A nanobody against a VRR-NUC domain-containing protein

The nanobody in this tutorial covers a surface of a VRR-NUC domain-containing protein made of helices, a strand and neighbouring loops, where charged side chains mingle with aromatic and aliphatic ones.

Target sequence: MKETTLEKYLVKEITKLNGLCLKWVAPGTRGVPDRIIIMPEGKTYFVEMKQEKGKLHPLQKYVHRQFENRDHRVYVLWNKEQVNTFIRMVGGTFGD

Starting nanobody: EVQLVESGGGLVQAGGSLRLSCVASGINVRFYDLAWYRQPPGNERDWVATIMDDITKYADSVKGRFTVSRDNAKNTLYLQMNSLEPEDTATYYCWDSYDRIWGQGTLVTVSS

Backbone model:
């Protein structure tokens, strides 16, 4: 599945959960995650979208580590199954 | 450098149990999705179980028998395997989707 199709699917599903799936930039800092996700009840998530054959750039890995050092996970989503699992997690659903 | 090292495999009779371990280094397992795969002799690797944060997922063939878990303090992923069957015979691998790396595997042999 193409990255842009997968990203549009993520945006759609997050919107259904009353969340915001925003593209963002940090001027002066390259390699920030593609999306910041704002969910109800003050929950914030960072997501990096990749197509299945893609690779994380060393700069992205470096920035992800800076986030981790401050206890913020960057979720890297390579395929639809991972996106679906992520959506289930942020929506508070653990089963069908 | 990220490394995954599996252990706990061995020979066990059908109906028995084993617990596999995957010790990670170079990452904190709490921030990553980790998975178990297995490769039966002469076959391709099949997905077994995944853990993402608090969500666990299982292949249909192992649901109710296998449990994936992790111990963040030990930086270790576990696979508890109960009610083992001969078809569970395989080399079991730990997978890190972020770094796209495999461990070296641990062999499980289930005899009838």
């Amino acid at each position: 599945m193409k990255e842009t199709t997968l990203e549009k699917y993520l945006v759609k599903e997050i919107t259904k959960l009353n969340g915001l799936c925003l593209k963002w930039v940090a001027p002066g800092t390259r390699g920030v995650p593609d999306r910041i996700i704002i969910m109800p009840e003050g929950k914030t998530y960072f997501v990096e979208m990749k197509q299945e054959k893609g690779k994380l750039h060393p700069l992205q890995k470096y920035v992800h580590r800076q986030f981790e050092n401050r206890d913020h996970r960057v979720y890297v989503l390579w395929n639809k199954e991972q996106v679906n699992t992520f959506i289930r997690m942020v929506g508070g659903t653990f089963g069908d | 450098e990220v490394q995954l090292v599996e252990s706990g495999g061995g020979l066990v009779q059908a109906g028995g149990s084993l617990r596999l371990s995957c010790v990670a280094s170079g990452i904190n397992v709490r921030f990553y999705d980790l998975a178990w795969y297995r490769q039966p002799p002469g076959n391709e690797r099949d997905w077994v179980a995944t853990i993402m944060d608090d969500i666990t997922k299982y292949a249909d063939s192992v649901k109710g028998r296998f449990t994936v878990s992790r111990d963040n303090a030990k930086n270790t992923l576990y696979l508890q395997m109960n009610s083992l069957e001969p078809e569970d015979t395989a080399t079991y691998y730990c997978w890190d989707s972020y770094d796209r790396i495999w461990g070296q595997g641990t062999l499980v042999t289930v005899s009838s």

Residues are numbered sequentially along each chain, without an antibody numbering scheme, and CDR1 to CDR3 are the nanobody's binding loops. Each step makes one or more substitutions in the parent sequence, meaning the best design so far, and is judged against it. All structures and binding effects are computed, and only experiments could confirm them.

Step 1. Problem: What does M52F, in CDR2, do to the starting design? Solution: Predicted binding is about the same. The binder's Met52 rests against the target's Thr85, while phenylalanine also reaches Tyr75, Phe86 and Met89. The ring suits these largely nonpolar neighbours, but the wider contact brings no clear gain, and the parent sequence stays.

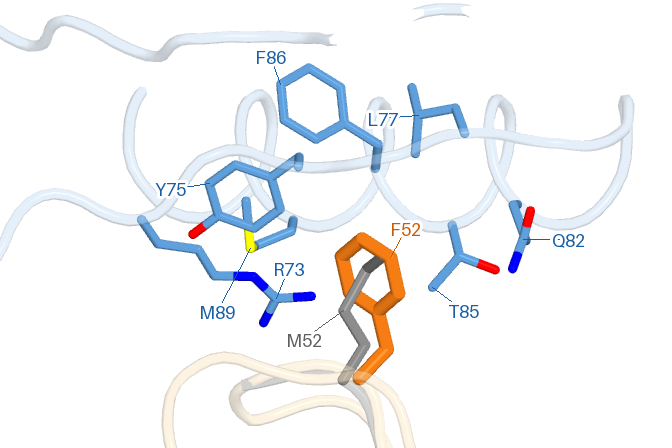
M52F near target Tyr75, Thr85, Phe86 and Met89, with the old side chain gray, the new one orange and target residues blue. Only one of the repeated predictions is pictured each time, with dashes for its possible hydrogen bonds; the discussion ignores those that don't recur across predictions.

Step 2. Problem: How does a larger ring, M52W, fare at the same position? Solution: Predicted binding is far weaker. Where methionine meets the target's Thr85, tryptophan leaves the model without a reliable placement for the nanobody. Since phenylalanine fits, the double ring may exceed the available space.

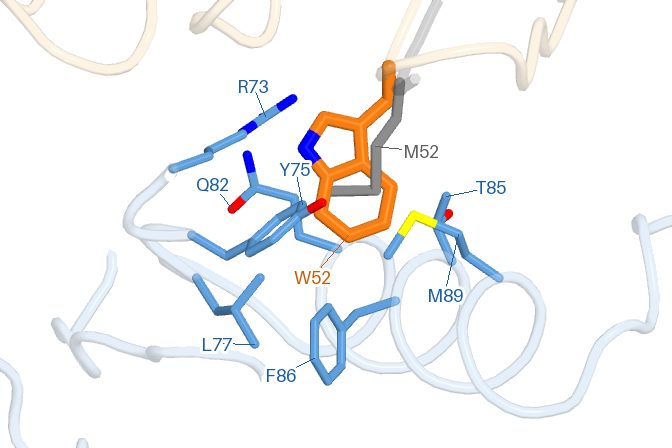
M52W with target Tyr75, Leu77, Thr85, Phe86 and Met89.

Step 3. Problem: What follows from D99E, which lengthens an acidic side chain in CDR3? Solution: It weakens predicted binding. The binder's Asp99 only grazes the target's Lys61, whereas glutamate forms a salt bridge with it, and binder Arg100 gains a hydrogen bond to the backbone of target Gly54. However, binder Tyr32 stops packing against target Glu68, and binder Ile55 loses its packing on target Thr85 and Arg88. These losses may outweigh the new bonds.

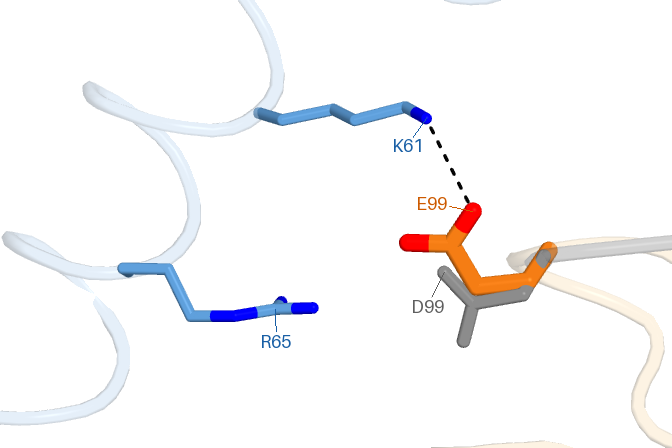
D99E with target Lys61 and Arg65.

Step 4. Problem: And if that side chain becomes small and neutral, with D99S? Solution: Again, predicted binding is weaker. Serine makes no lasting contact with the target. The binder also loses the packing of Tyr32 on target Glu68 and of Tyr98 on target Lys61, along with the salt bridge from its Lys57 to target Glu81. Position 99 seems to influence contacts well beyond its own.

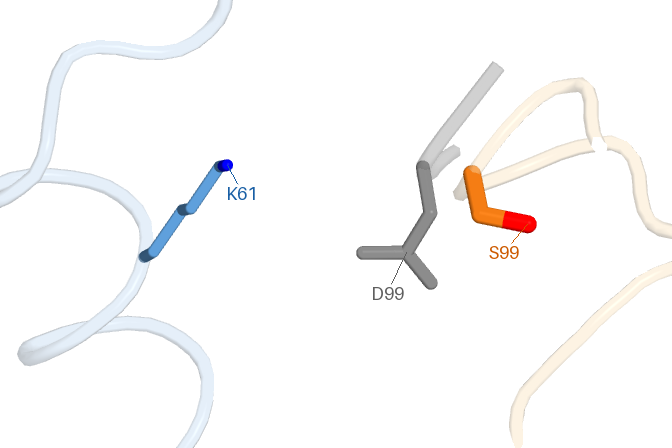
D99S with target Lys61.

Step 5. Problem: What is the effect of D54T in CDR2? Solution: Predicted binding hardly moves. Threonine, like aspartate, only brushes Phe94 near the target's C terminus. Binder Arg100 picks up the hydrogen bond to the backbone of target Gly54, without evident benefit.

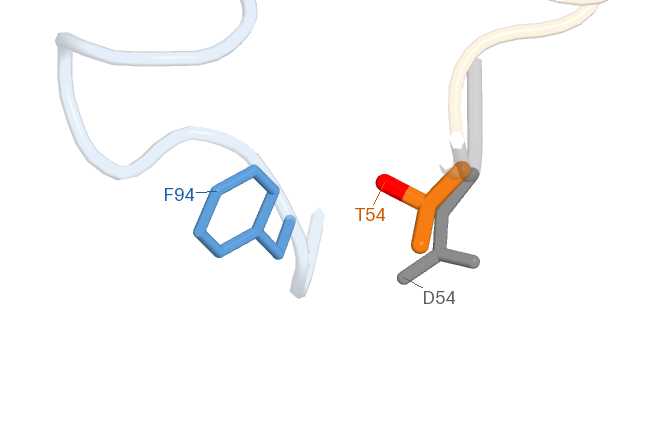
D54T with target Phe94.

Step 6. Problem: How does R30K, an exchange of positive side chains in CDR1, compare? Solution: The variant is level with the parent sequence in predicted binding. Lysine keeps the salt bridge that arginine makes with the target's Asp71, so either positive group appears to serve.

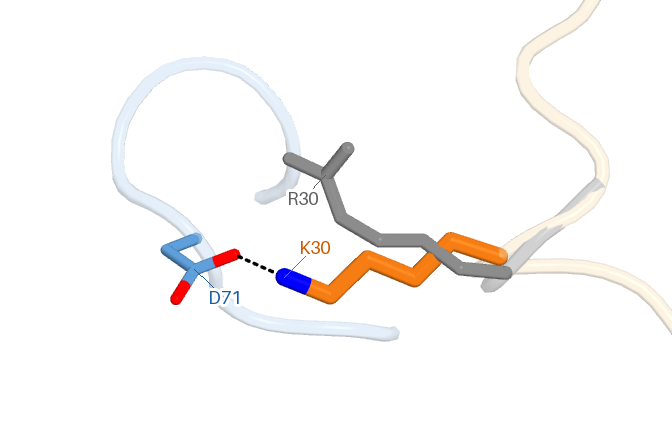
R30K with target Asp71.

Step 7. Problem: What happens when D54M puts a nonpolar side chain in CDR2? Solution: There is no real change in predicted binding. Methionine turns the glancing contact with target Phe94 into proper packing, and binder Met52 gains contact with target Tyr75 and Phe86. As in step 1, more contact does not translate into an advantage.

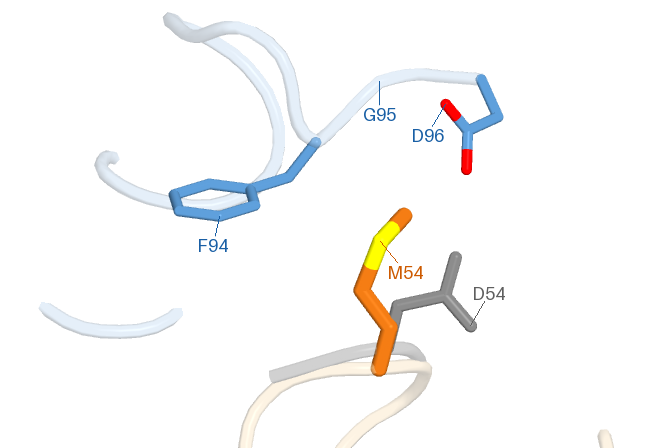
D54M with target Phe94, Gly95 and Asp96.

Step 8. Problem: What does a positive charge do in CDR2, with M52R? Solution: Predicted binding becomes much weaker. The methionine that lies against target Thr85 gives way to arginine, and no trustworthy arrangement of the complex emerges. A long, charged side chain is probably ill suited to this mostly nonpolar patch, which also has the target's Arg73 nearby.

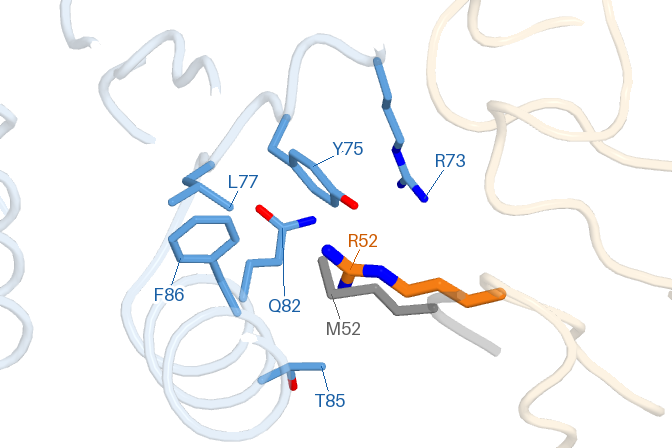
M52R with target Arg73, Tyr75, Thr85 and Phe86.

Step 9. Problem: What comes of combining two earlier substitutions as R30K+D54T? Solution: Together they leave predicted binding essentially unchanged. The binder's Lys30 again pairs with target Asp71, while its Thr54 has no persistent partner. Losing the faint contact with target Phe94 seems to cost nothing.

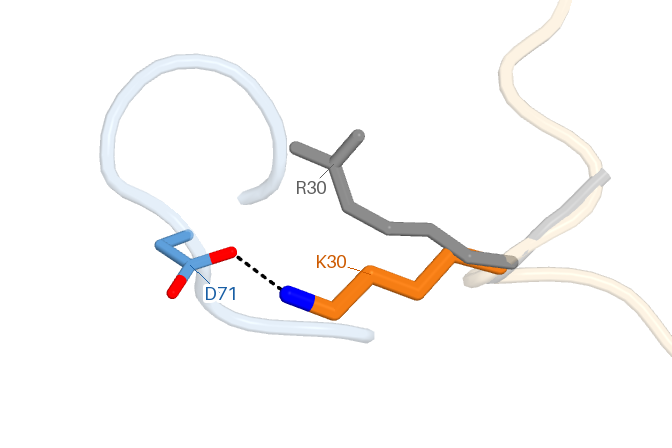
R30K, from the double variant, with target Asp71.

Step 10. Problem: What if D54A trims that CDR2 side chain to a methyl group? Solution: Predicted binding holds steady. Alanine skims the target's Phe94 much as aspartate does, suggesting that the acidic group contributes little.

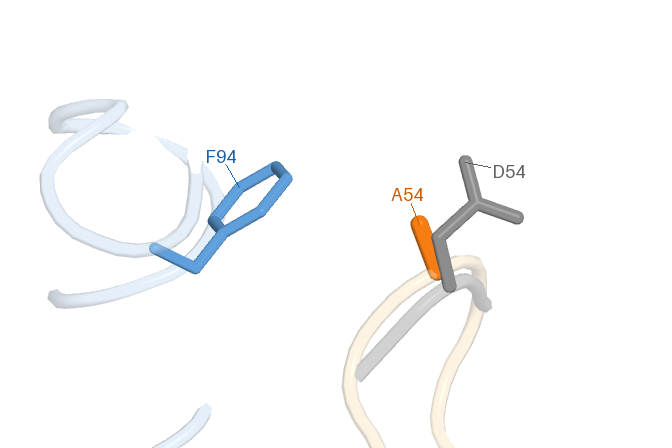
D54A with target Phe94.

Step 11. Problem: How does M52E+S97W, which alters CDR2 and CDR3 together, perform? Solution: The pair gives weaker predicted binding. Glutamate retains methionine's contact with target Thr85. The binder's Ser97 only lightly meets target Trp78 and Gln82, whereas tryptophan packs against Trp78 and forms a backbone hydrogen bond with it. Meanwhile, binder Tyr32 loses its packing on target Glu68. A charge in the nonpolar patch could be costly, but neither substitution is tested alone, so the cause stays open.

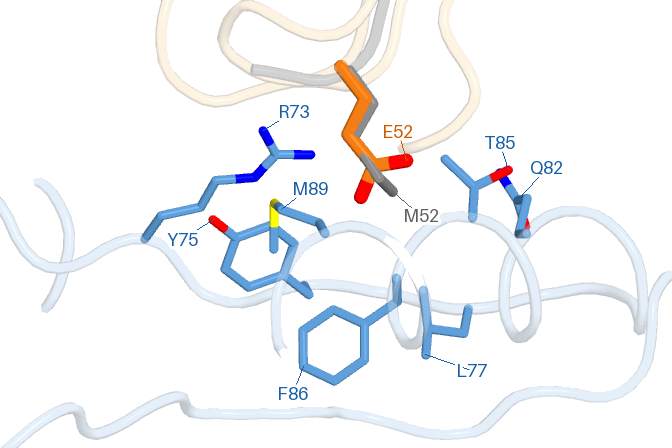
M52E, from the double variant, with target Tyr75, Thr85, Phe86 and Met89.

Step 12. Problem: What does reversing a charge with D54K do? Solution: It makes little difference to predicted binding. Lysine, too, has only a marginal contact with target Phe94. With acidic, basic, polar and nonpolar side chains all faring alike, binder position 54 appears to lie at a tolerant edge of the interface.

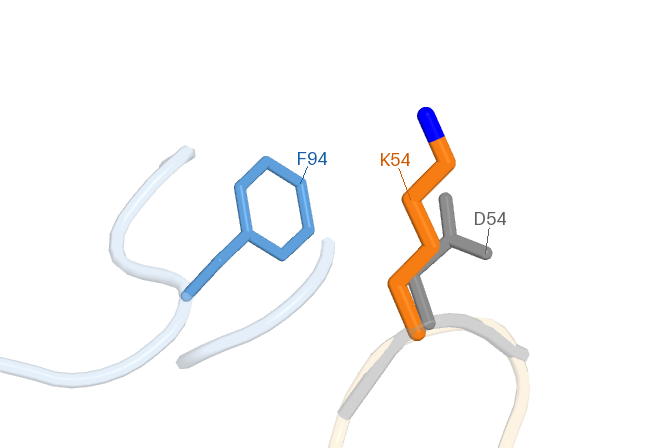
D54K with target Phe94.

Step 13. Problem: What is the result of M52F+S97M, in CDR2 and CDR3? Solution: Predicted binding is stronger, and this variant becomes the parent sequence. The binder's Phe52 extends beyond target Thr85 to Tyr75, Leu77, Phe86 and Met89, and its Met97 lies against target Trp78, which serine hardly reaches. Binder Asp99 now forms a salt bridge with target Lys61, and binder Arg100 bonds to the backbone of target Gly54. Because M52F alone is neutral, the gain seems to need Met97, whose flexible, nonpolar chain suits an aromatic face. Whether it also needs Phe52 is untested.

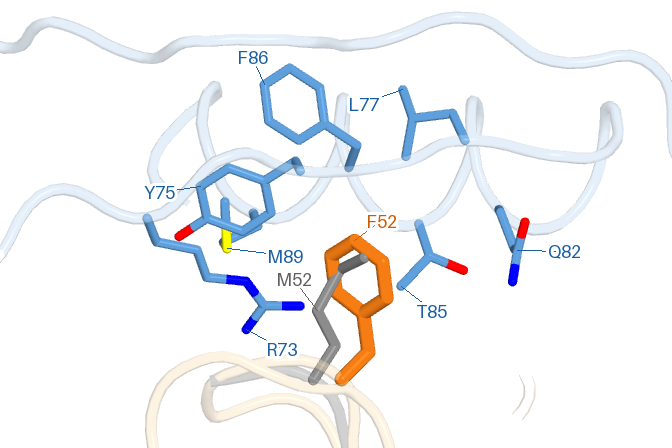
M52F, from the double variant, with target Tyr75, Leu77, Thr85, Phe86 and Met89.

Step 14. Problem: What happens when Y32G removes a side chain from CDR1? Solution: The result is far weaker predicted binding. In the parent sequence, Tyr32 hydrogen bonds to target Arg65 and Glu68 and packs against Glu68, whereas glycine merely grazes target Arg73. Binder Phe31 loses its backbone hydrogen bond to Arg73, and binder Phe52 parts from target Met89. A new contact between binder Met97 and target Gln82 does not compensate. Glycine may both remove an anchor and loosen the loop.

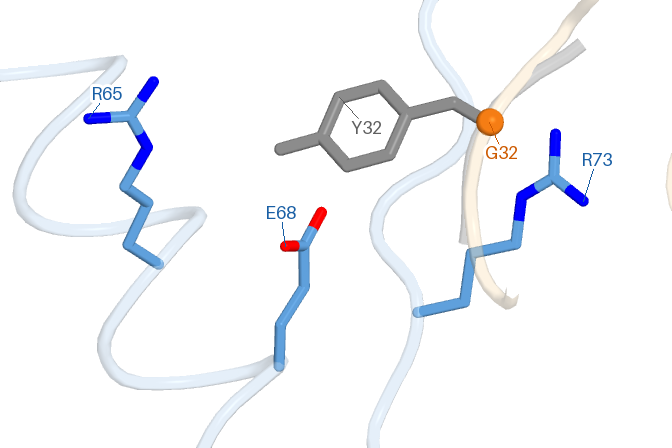
Y32G with target Arg65, Glu68 and Arg73.

Step 15. Problem: How does M97N, a shorter and polar choice in CDR3, work out? Solution: Predicted binding is weaker. Methionine's packing against target Trp78 gives way to slight contacts with Trp78 and Gln82, much like those of the original serine. Binder Arg100 also loses its bond to the backbone of target Gly54. This single substitution supports the inference that Met97 contributes through nonpolar contact.

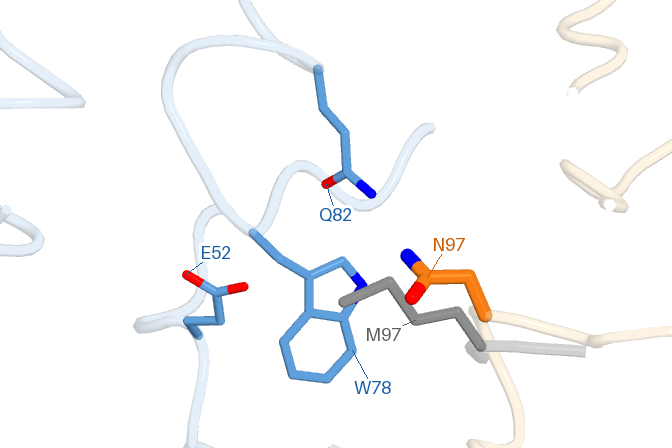
M97N with target Glu52, Trp78 and Gln82.

Step 16. Problem: What does G26H+Y98F, in CDR1 and CDR3, bring? Solution: Predicted binding turns out far weaker. In the parent sequence, Gly26 just skirts target Arg65, while Tyr98 sits among target Leu56, Lys61, His64 and Val76 and hydrogen bonds to His64. The variant cannot be placed on the target with confidence. Phenylalanine lacks tyrosine's hydroxyl, and histidine may disturb a loop shape that glycine allows, but the two effects cannot be separated.

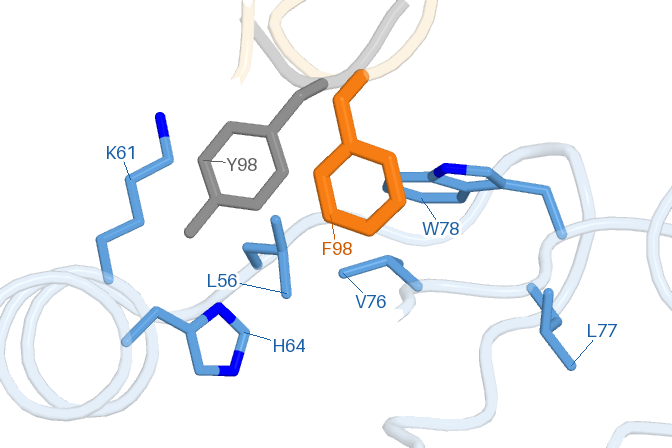
Y98F, with the variant laid onto the earlier design's pose, near target Leu56, Lys61, His64 and Val76.

Step 17. Problem: What about Y98L on its own? Solution: This substitution greatly weakens predicted binding. Leucine keeps contact with target Leu56 and Val76 and adds Trp78, but gives up Lys61 and both the packing and the hydrogen bond with His64. Binder Tyr32 loses its hold on target Glu68, and new contacts from binder Arg100 to target Lys53 do not make up the difference. The site seems to need tyrosine's reach and polar tip as well as nonpolar bulk.

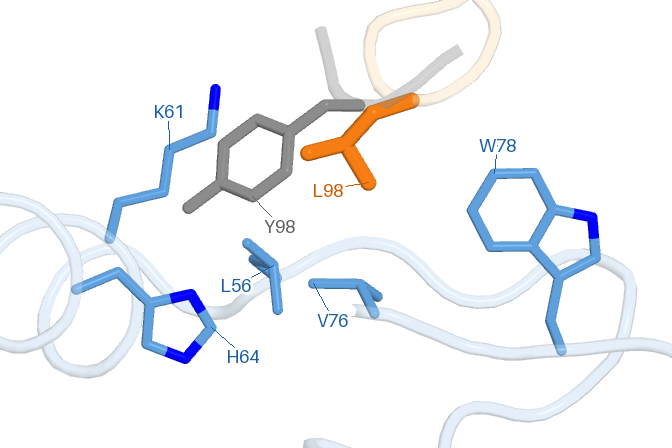
Y98L with target Leu56, Lys61, His64, Val76 and Trp78.

Step 18. Problem: What does D99N, which swaps an acid for an amide in CDR3, do? Solution: Predicted binding is stronger, and the substitution is kept. The parent sequence's Asp99 forms a salt bridge with target Lys61, whereas asparagine only brushes it, so the contacts do not explain the gain. Asparagine sheds the charge while keeping aspartate's size, which glutamate and serine do not. That may matter, although those two are tested in a different parent sequence.

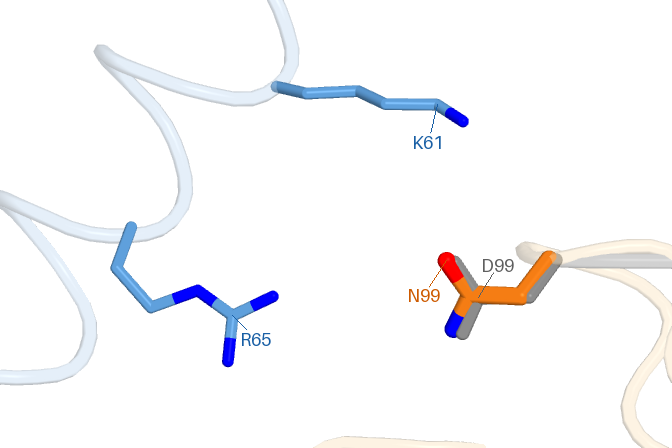
D99N with target Lys61 and Arg65.

The best design overall carries M52F+S97M+D99N. Its predicted binding is far stronger than that of the starting nanobody, and the modelled interface is of moderate confidence.

Final nanobody: EVQLVESGGGLVQAGGSLRLSCVASGINVRFYDLAWYRQPPGNERDWVATIFDDITKYADSVKGRFTVSRDNAKNTLYLQMNSLEPEDTATYYCWDMYNRIWGQGTLVTVSS

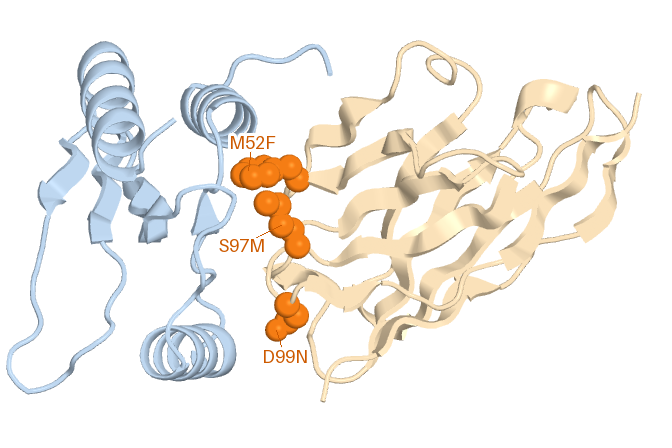
The whole final complex, with the target pale blue, the binder pale orange and the side chains that differ from the start as orange spheres.

For this target, the predictions favor two tyrosine anchors on the binder: Tyr32 against target Glu68, and Tyr98 among target Leu56, Lys61, His64 and Val76. They also favor methionine at binder position 97 against target Trp78, phenylalanine or methionine at 52 in the patch around target Thr85, and asparagine at 99.

Binder position 30 can offer either arginine or lysine to target Asp71, and position 54 accepts every side chain tried. Other contacts are present in both the starting and final models, though no step tests them directly. The binder's Phe31, Asp33 and Asp53 engage the target's Arg73, its Ile55 packs against target Thr85, Arg88 and Met89, its Lys57 pairs with target Glu81, and its Arg100 bonds to the backbone of target Glu52.

The predictions argue against tryptophan or arginine at binder position 52, glycine at 32, leucine at 98, asparagine at 97, and glutamate or serine at 99. They also caution against choosing a side chain simply because it adds a salt bridge or more packing, since what happens across the rest of the interface can matter as much.